Researcher: What surface of the target does this binder cover?

Modeller: It covers a patch of strands and loops on a Rieske (2Fe-2S) protein from Bacteroidota, where aromatic side chains lie among charged ones. The structures are computed, and every verdict on binding comes from a predicted interface score, not a measurement.

Researcher: The target sequence is: MNRKKFIRSCGLACAGLIGTLPVMHSCTSSRLIPGTISGDELIIPLTAFETRNGNTVYQKKYIVVENERLKYPICIYRISEVEYSALWMRCTHQGTELQVFGERLQCPAHGSEFSRNGEVHEGPASEPLRTFQYRISGNNIHLSLKAI

The starting minibinder, with 63 residues and three helices, is: REREIRRFFRMMQYYAPRDPRAMLEAYQYLYNELSDEERERYAPHFQYYYNLYRYYYRRYYRQ

What does Arg39→Phe do in the binder's third helix?

Modeller: It is predicted to strengthen binding greatly. Arg39 holds a positive charge beside target Lys61, whereas phenylalanine rests against that lysine without the repulsion, a likely reason for the gain. The binder shifts, its Asp36 loses a salt bridge to target Lys61, and its Tyr31 gains contacts with target Lys61, Tyr62 and Glu103. This mutant becomes the best design so far.

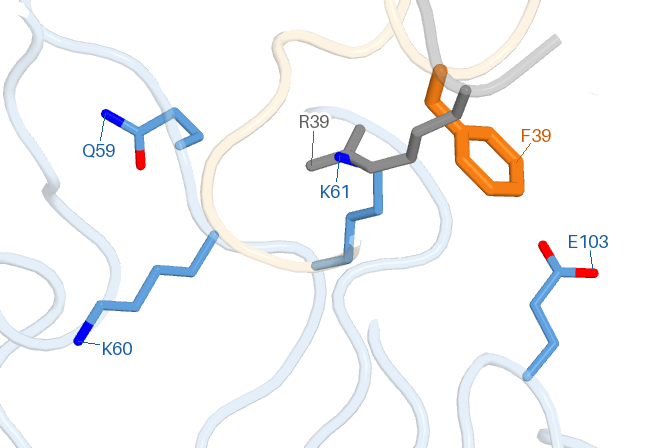
Arg39→Phe, with the old side chain gray, the new one orange, and target residues including Lys61 and Glu103 blue. In every panel, a dashed line is a polar contact in that particular model; only those that persist from model to model count as bonds in the text.

Researcher: Building on that, what about Arg1→Trp, Phe8→Met, Tyr14→Ile and Arg54→Ser?

Modeller: The mutant is far inferior by the score. In the third helix, serine gives up Arg54's salt bridges to target Glu113 and Glu122, plausibly a major cost, though the edits are not separated. Binder Trp1 leaves target Asn53 for Arg3 and Ile7, binder Met8 meets target Phe6, and binder Ile14 loses target Arg3.

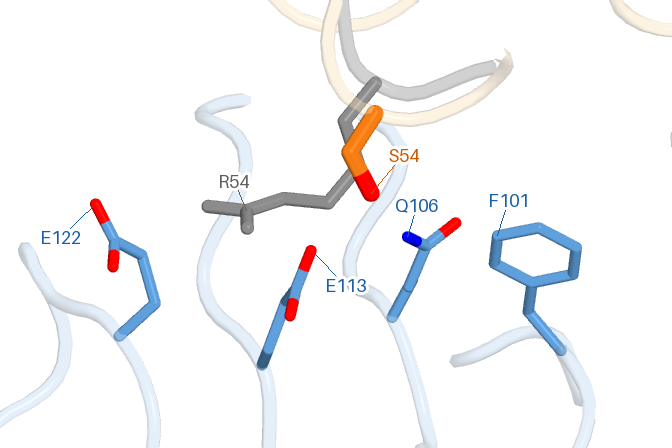
Arg54→Ser with target Phe101, Gln106, Glu113 and Glu122.

Researcher: And Tyr15→Ile in the first helix, with Ala22→Ile in the second?

Modeller: Together they are predicted to weaken binding sharply. Tyr15's contact with target Ile7 disappears and the binder moves, while position 22 has no lasting contact either way. These changes hardly explain so large a drop.

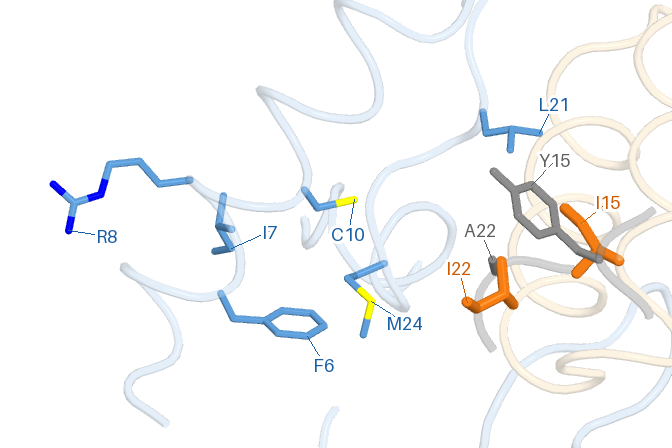
Tyr15→Ile and Ala22→Ile with target residues including Phe6, Ile7 and Met24.

Researcher: What happens with Glu4→Arg and Phe39→Arg?

Modeller: The pair is predicted to be strongly deleterious. Binder Arg4 only grazes target Asn53. The restored Arg39 hydrogen-bonds to the backbone of target Gln59 but sits near the positive target Arg78, and binder Tyr31 loses its recently gained contacts. As with the single edit earlier, an uncharged ring seems to suit this basic patch better.

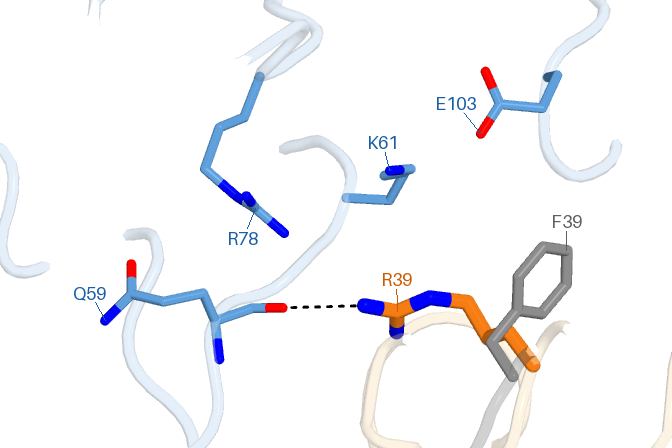
Phe39→Arg with target Gln59, Lys61, Arg78 and Glu103.

Researcher: How about Asp19→Ser, Leu24→Met, Leu34→Lys and Arg58→Gln?

Modeller: This mutant is far inferior by the score and cannot be placed reliably on the target, so its contacts are unknown. Beforehand, binder Leu24 lies against target Phe101, the backbone of binder loop residue Leu34 bonds to target Lys61, and binder Arg58 pairs with target Glu122. Disturbing any of these could matter.

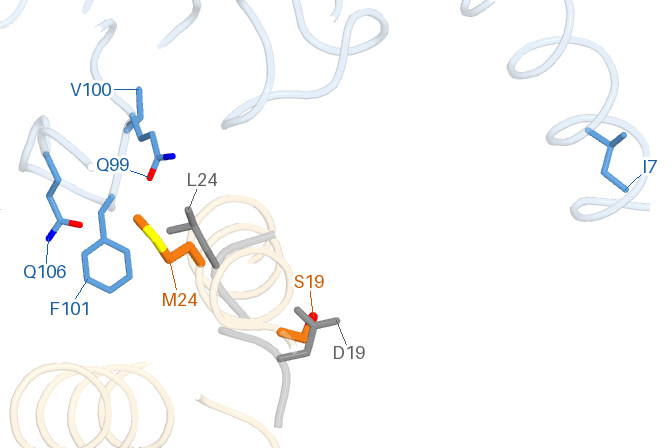
Leu24→Met and Asp19→Ser with target residues including Gln99 and Phe101.

Researcher: What does Gln28→Arg do alone, in the second helix?

Modeller: It is predicted to be neutral, and Gln28 stays. Arginine keeps the hydrogen bond to the backbone of target Val100, but loses glutamine's packing there and its bond to target Tyr62. Both side chains can donate hydrogen bonds, which may be what counts here.

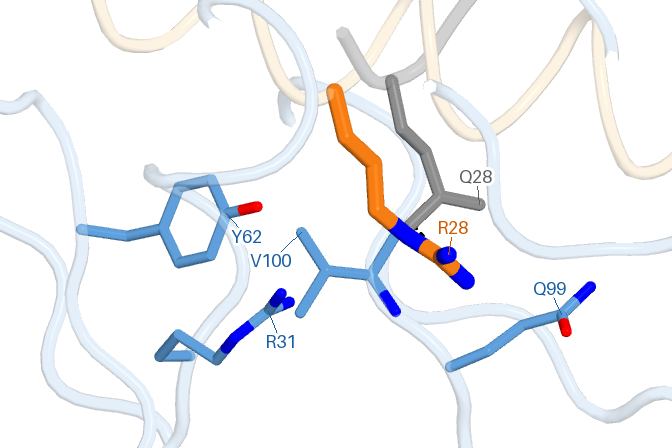
Gln28→Arg with target Arg31, Tyr62, Gln99 and Val100.

Researcher: And Arg54→Tyr?

Modeller: That edit is predicted to weaken binding. Tyrosine leans on target Phe101 and hydrogen-bonds to target Gln106 and Glu113, but arginine's salt bridges to target Glu113 and Glu122 vanish, as does binder Arg58's bridge. Neutral hydrogen bonds apparently cannot replace a positive charge between these glutamates.

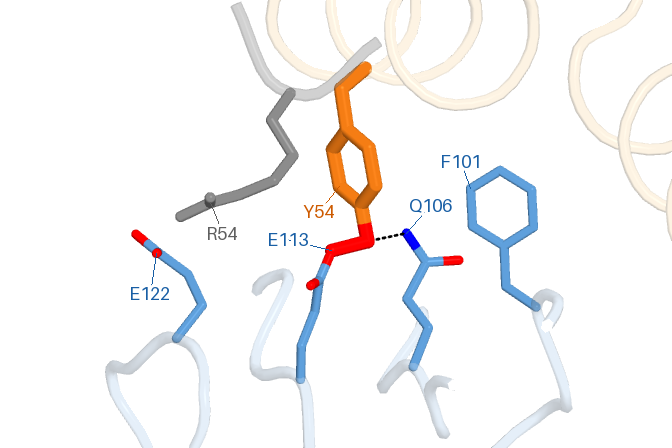
Arg54→Tyr with target Phe101, Gln106, Glu113 and Glu122.

Researcher: What comes of Tyr29→Phe with Tyr50→Leu?

Modeller: The mutant is inferior by the score. Binder Phe29 merely brushes target Arg3. In the third helix, Leu50 still meets target Phe101 but lacks tyrosine's contact with target Arg104 and its hydrogen bond to target Glu113. Binder Arg54 also loses target Glu122. A ring bearing a hydroxyl probably fits this mixed surface better, although neither edit is tested alone.

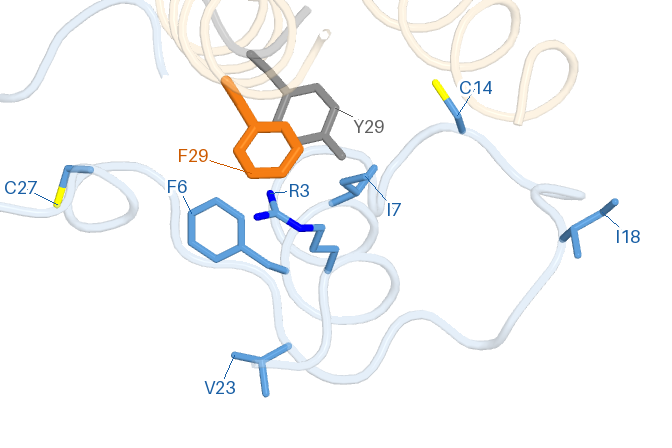
Tyr29→Phe with target residues including Arg3, Phe6 and Ile7.

Researcher: How do Arg1→Ile, Ala26→Met, Asp36→Tyr and Arg62→Tyr fare?

Modeller: They are predicted to be deleterious as a set. Binder Tyr62 gains hydrogen bonds to the backbone of target His110 and Gly111, binder Ile1 moves to target Lys4, and binder Met26 skims target Cys14. Position 36 trades its salt bridge with target Arg78 for a bond to that residue's backbone and packing against target Lys61. The lost charge pair may outweigh the additions.

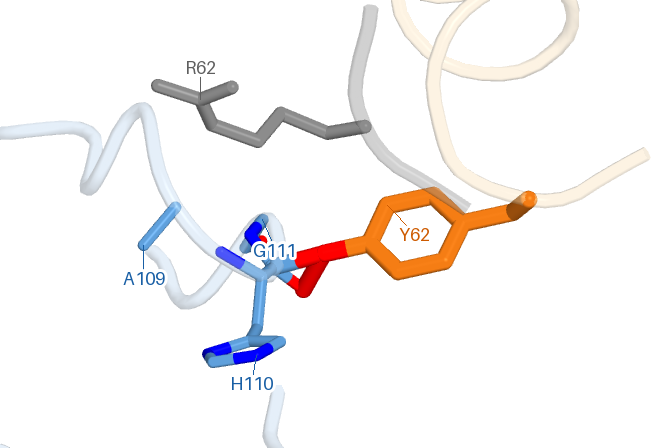
Arg62→Tyr with target Ala109, His110 and Gly111, the old binder laid onto the new pose.

Researcher: What about Glu25→Lys and Glu38→Asn?

Modeller: Binding is predicted to weaken. Both glutamates have only marginal contacts, and their replacements add nothing firm. The binder shifts, and its Tyr31 loses a backbone bond to target Lys61 and packing with target Glu103, so the cost may be indirect.

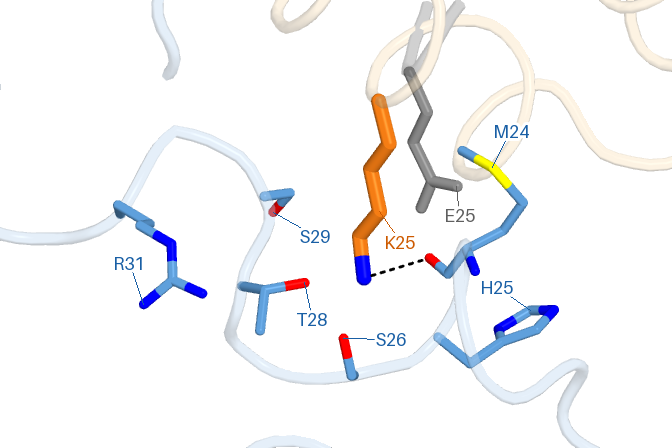
Glu25→Lys with target residues including Ser29 and Arg31.

Researcher: And Met23→Phe in the second helix, with Ala43→Arg in the third?

Modeller: This pair is predicted to be beneficial, and both edits enter the best design so far. Neither old residue has a stable contact. Now Phe23 lies against target Phe101, and Arg43 forms a salt bridge with target Glu103. Ring against ring and opposite charges are both sensible matches, and either could supply the gain.

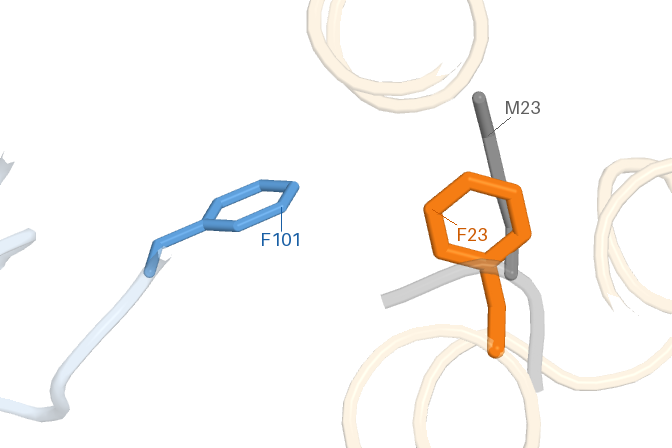
Met23→Phe with target Phe101.

Researcher: From there, what do Met11→Leu, Tyr14→Ile, Tyr29→Glu and Ser35→Trp do?

Modeller: By the score, the mutant is inferior. Binder positions 11 and 14 stay off the target, and binder Glu29 makes only glancing contacts. Trp35, in a binder loop, keeps serine's packing with target Tyr58 and adds a hydrogen bond, while binder Glu33 loses its bond to target Thr51. No clear cause emerges.

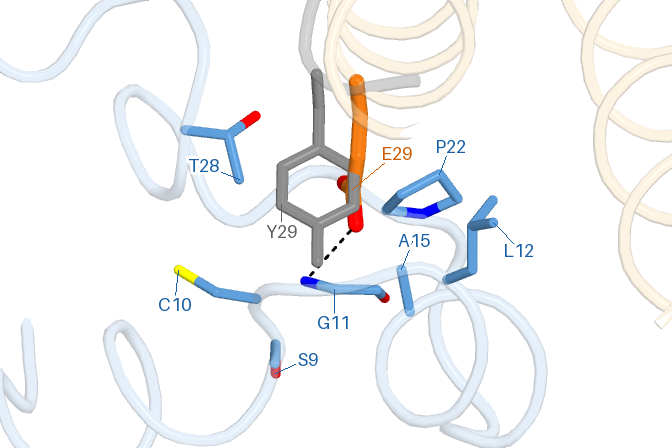
Tyr29→Glu with target residues including Ser9, Cys10 and Thr28.

Researcher: What is the effect of Tyr31→Ser with Asp36→Thr?

Modeller: They are predicted to weaken binding greatly. Ser31, in the second helix, keeps the backbone bond to target Lys61 but loses the ring's packing against target Lys61, Tyr62, Gly102 and Glu103. Binder Thr36 forfeits the salt bridge to target Arg78, and binder Phe23 comes away from target Phe101. Lost bulk and lost charge may both contribute.

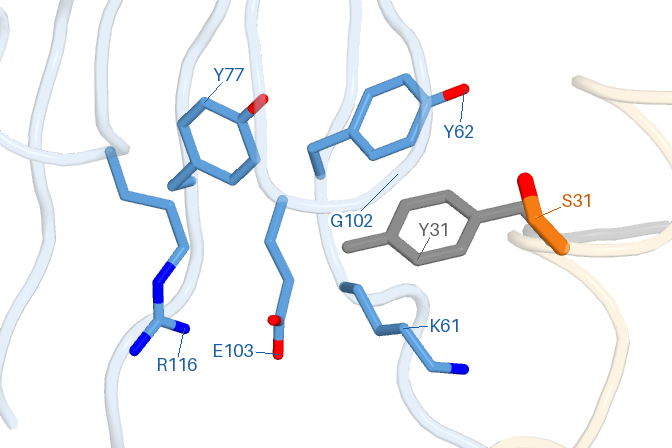
Tyr31→Ser with target residues including Lys61, Tyr62, Gly102 and Glu103.

Researcher: How about Glu33→Lys, Tyr49→Phe, Asn51→Asp and Arg58→Glu?

Modeller: The mutant is superior by the score and becomes the best design so far. Lys33, in the second helix, keeps the hydrogen bond to target Thr51 and adds one to the backbone of target Arg52. Binder Phe49 scarcely reaches target Phe101, and binder Asp51 has no steady partner. Binder Glu58 loses a bond to target Gly111 and turns the salt bridge with target Glu122 into a meeting of like charges. Gains elsewhere may compensate, as binder Tyr50, Tyr53 and Tyr57 add contacts with target Glu113, Gln99 and Ala109, respectively. No single edit can take the credit.

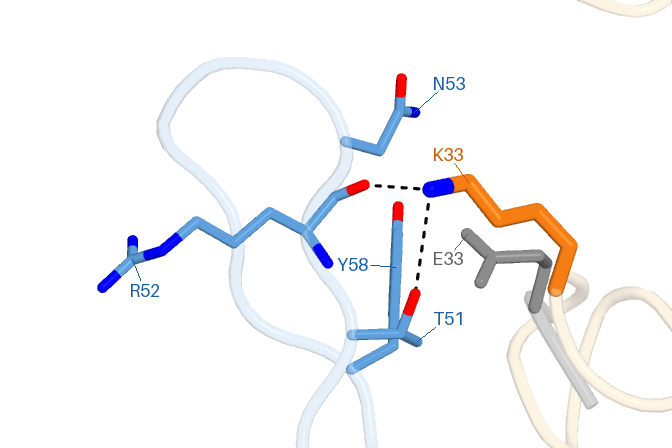
Glu33→Lys with target Thr51, Arg52, Asn53 and Tyr58.

Researcher: On that design, what about Arg7→Ile, Arg10→Leu, Lys33→Glu and Arg43→Ala?

Modeller: The combination is predicted to be strongly deleterious. The reversions at 33 and 43 remove the bond to target Arg52 and the salt bridge to target Glu103, which plausibly explains the drop. Positions 7 and 10, in the binder's first helix, have no persistent contacts, though indirect effects are possible.

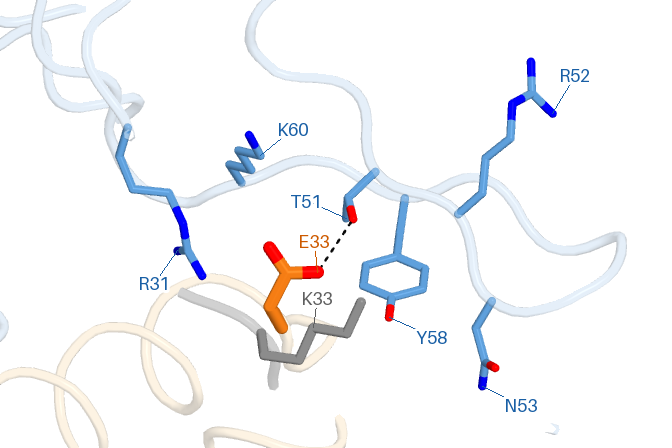
Lys33→Glu with target residues including Thr51, Arg52 and Tyr58.

Researcher: And Arg7→Ile with Arg43→Ser?

Modeller: This mutant is far inferior by the score, with no dependable placement on the target. Serine is short and uncharged, so it cannot reproduce Arg43's bridge to target Glu103. That suggests Arg43 matters, but both mutants that remove it also carry Arg7→Ile.

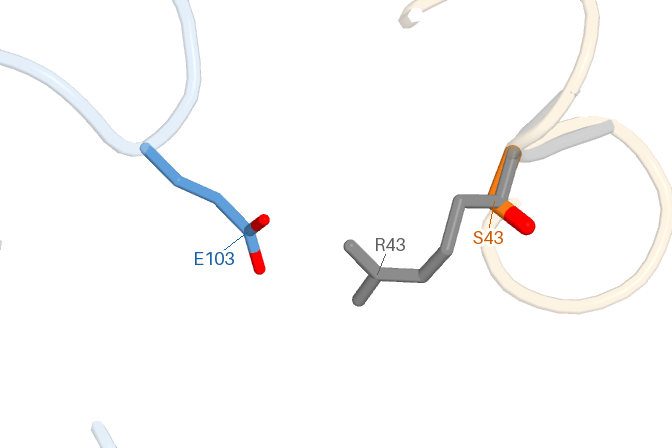
Arg43→Ser with target Glu103, the mutant laid onto the earlier design's pose.

Researcher: Which design is best overall?

Modeller: It carries Met23→Phe, Glu33→Lys, Arg39→Phe, Ala43→Arg, Tyr49→Phe, Asn51→Asp and Arg58→Glu. It is far superior to the start by the score, and its interface is predicted with confidence.

Its sequence is: REREIRRFFRMMQYYAPRDPRAFLEAYQYLYNKLSDEEFERYRPHFQYFYDLYRYYYERYYRQ

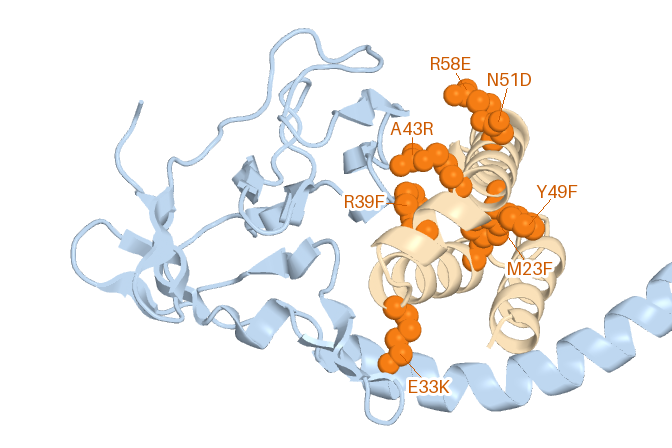
The whole final complex, with the target pale blue, the binder pale orange, and side chains that differ from the start as orange spheres.

Researcher: So what does this target want from a binder?

Modeller: The predictions favor an interface carried by the binder's second and third helices. Around target Lys61 they favor uncharged rings, with Phe39 the best-supported choice and Tyr31 alongside. Target Phe101 is surrounded by hydrophobic and aromatic binder residues: Phe23, Leu24, Tyr27, Tyr50 and Tyr53.

They also favor matched charges: binder Arg54 for target Glu113 and Glu122 and, judging from combined edits only, binder Arg43 for target Glu103 and binder Asp36 for target Arg78. Hydrogen-bond donors at binder positions 28, 32 and 33 reach the target's backbone.

The predictions argue against arginine at binder position 39, against small replacements for binder Tyr31 or Tyr50, and against giving up the salt bridges at binder positions 36, 43 and 54, even where new contacts appear in exchange.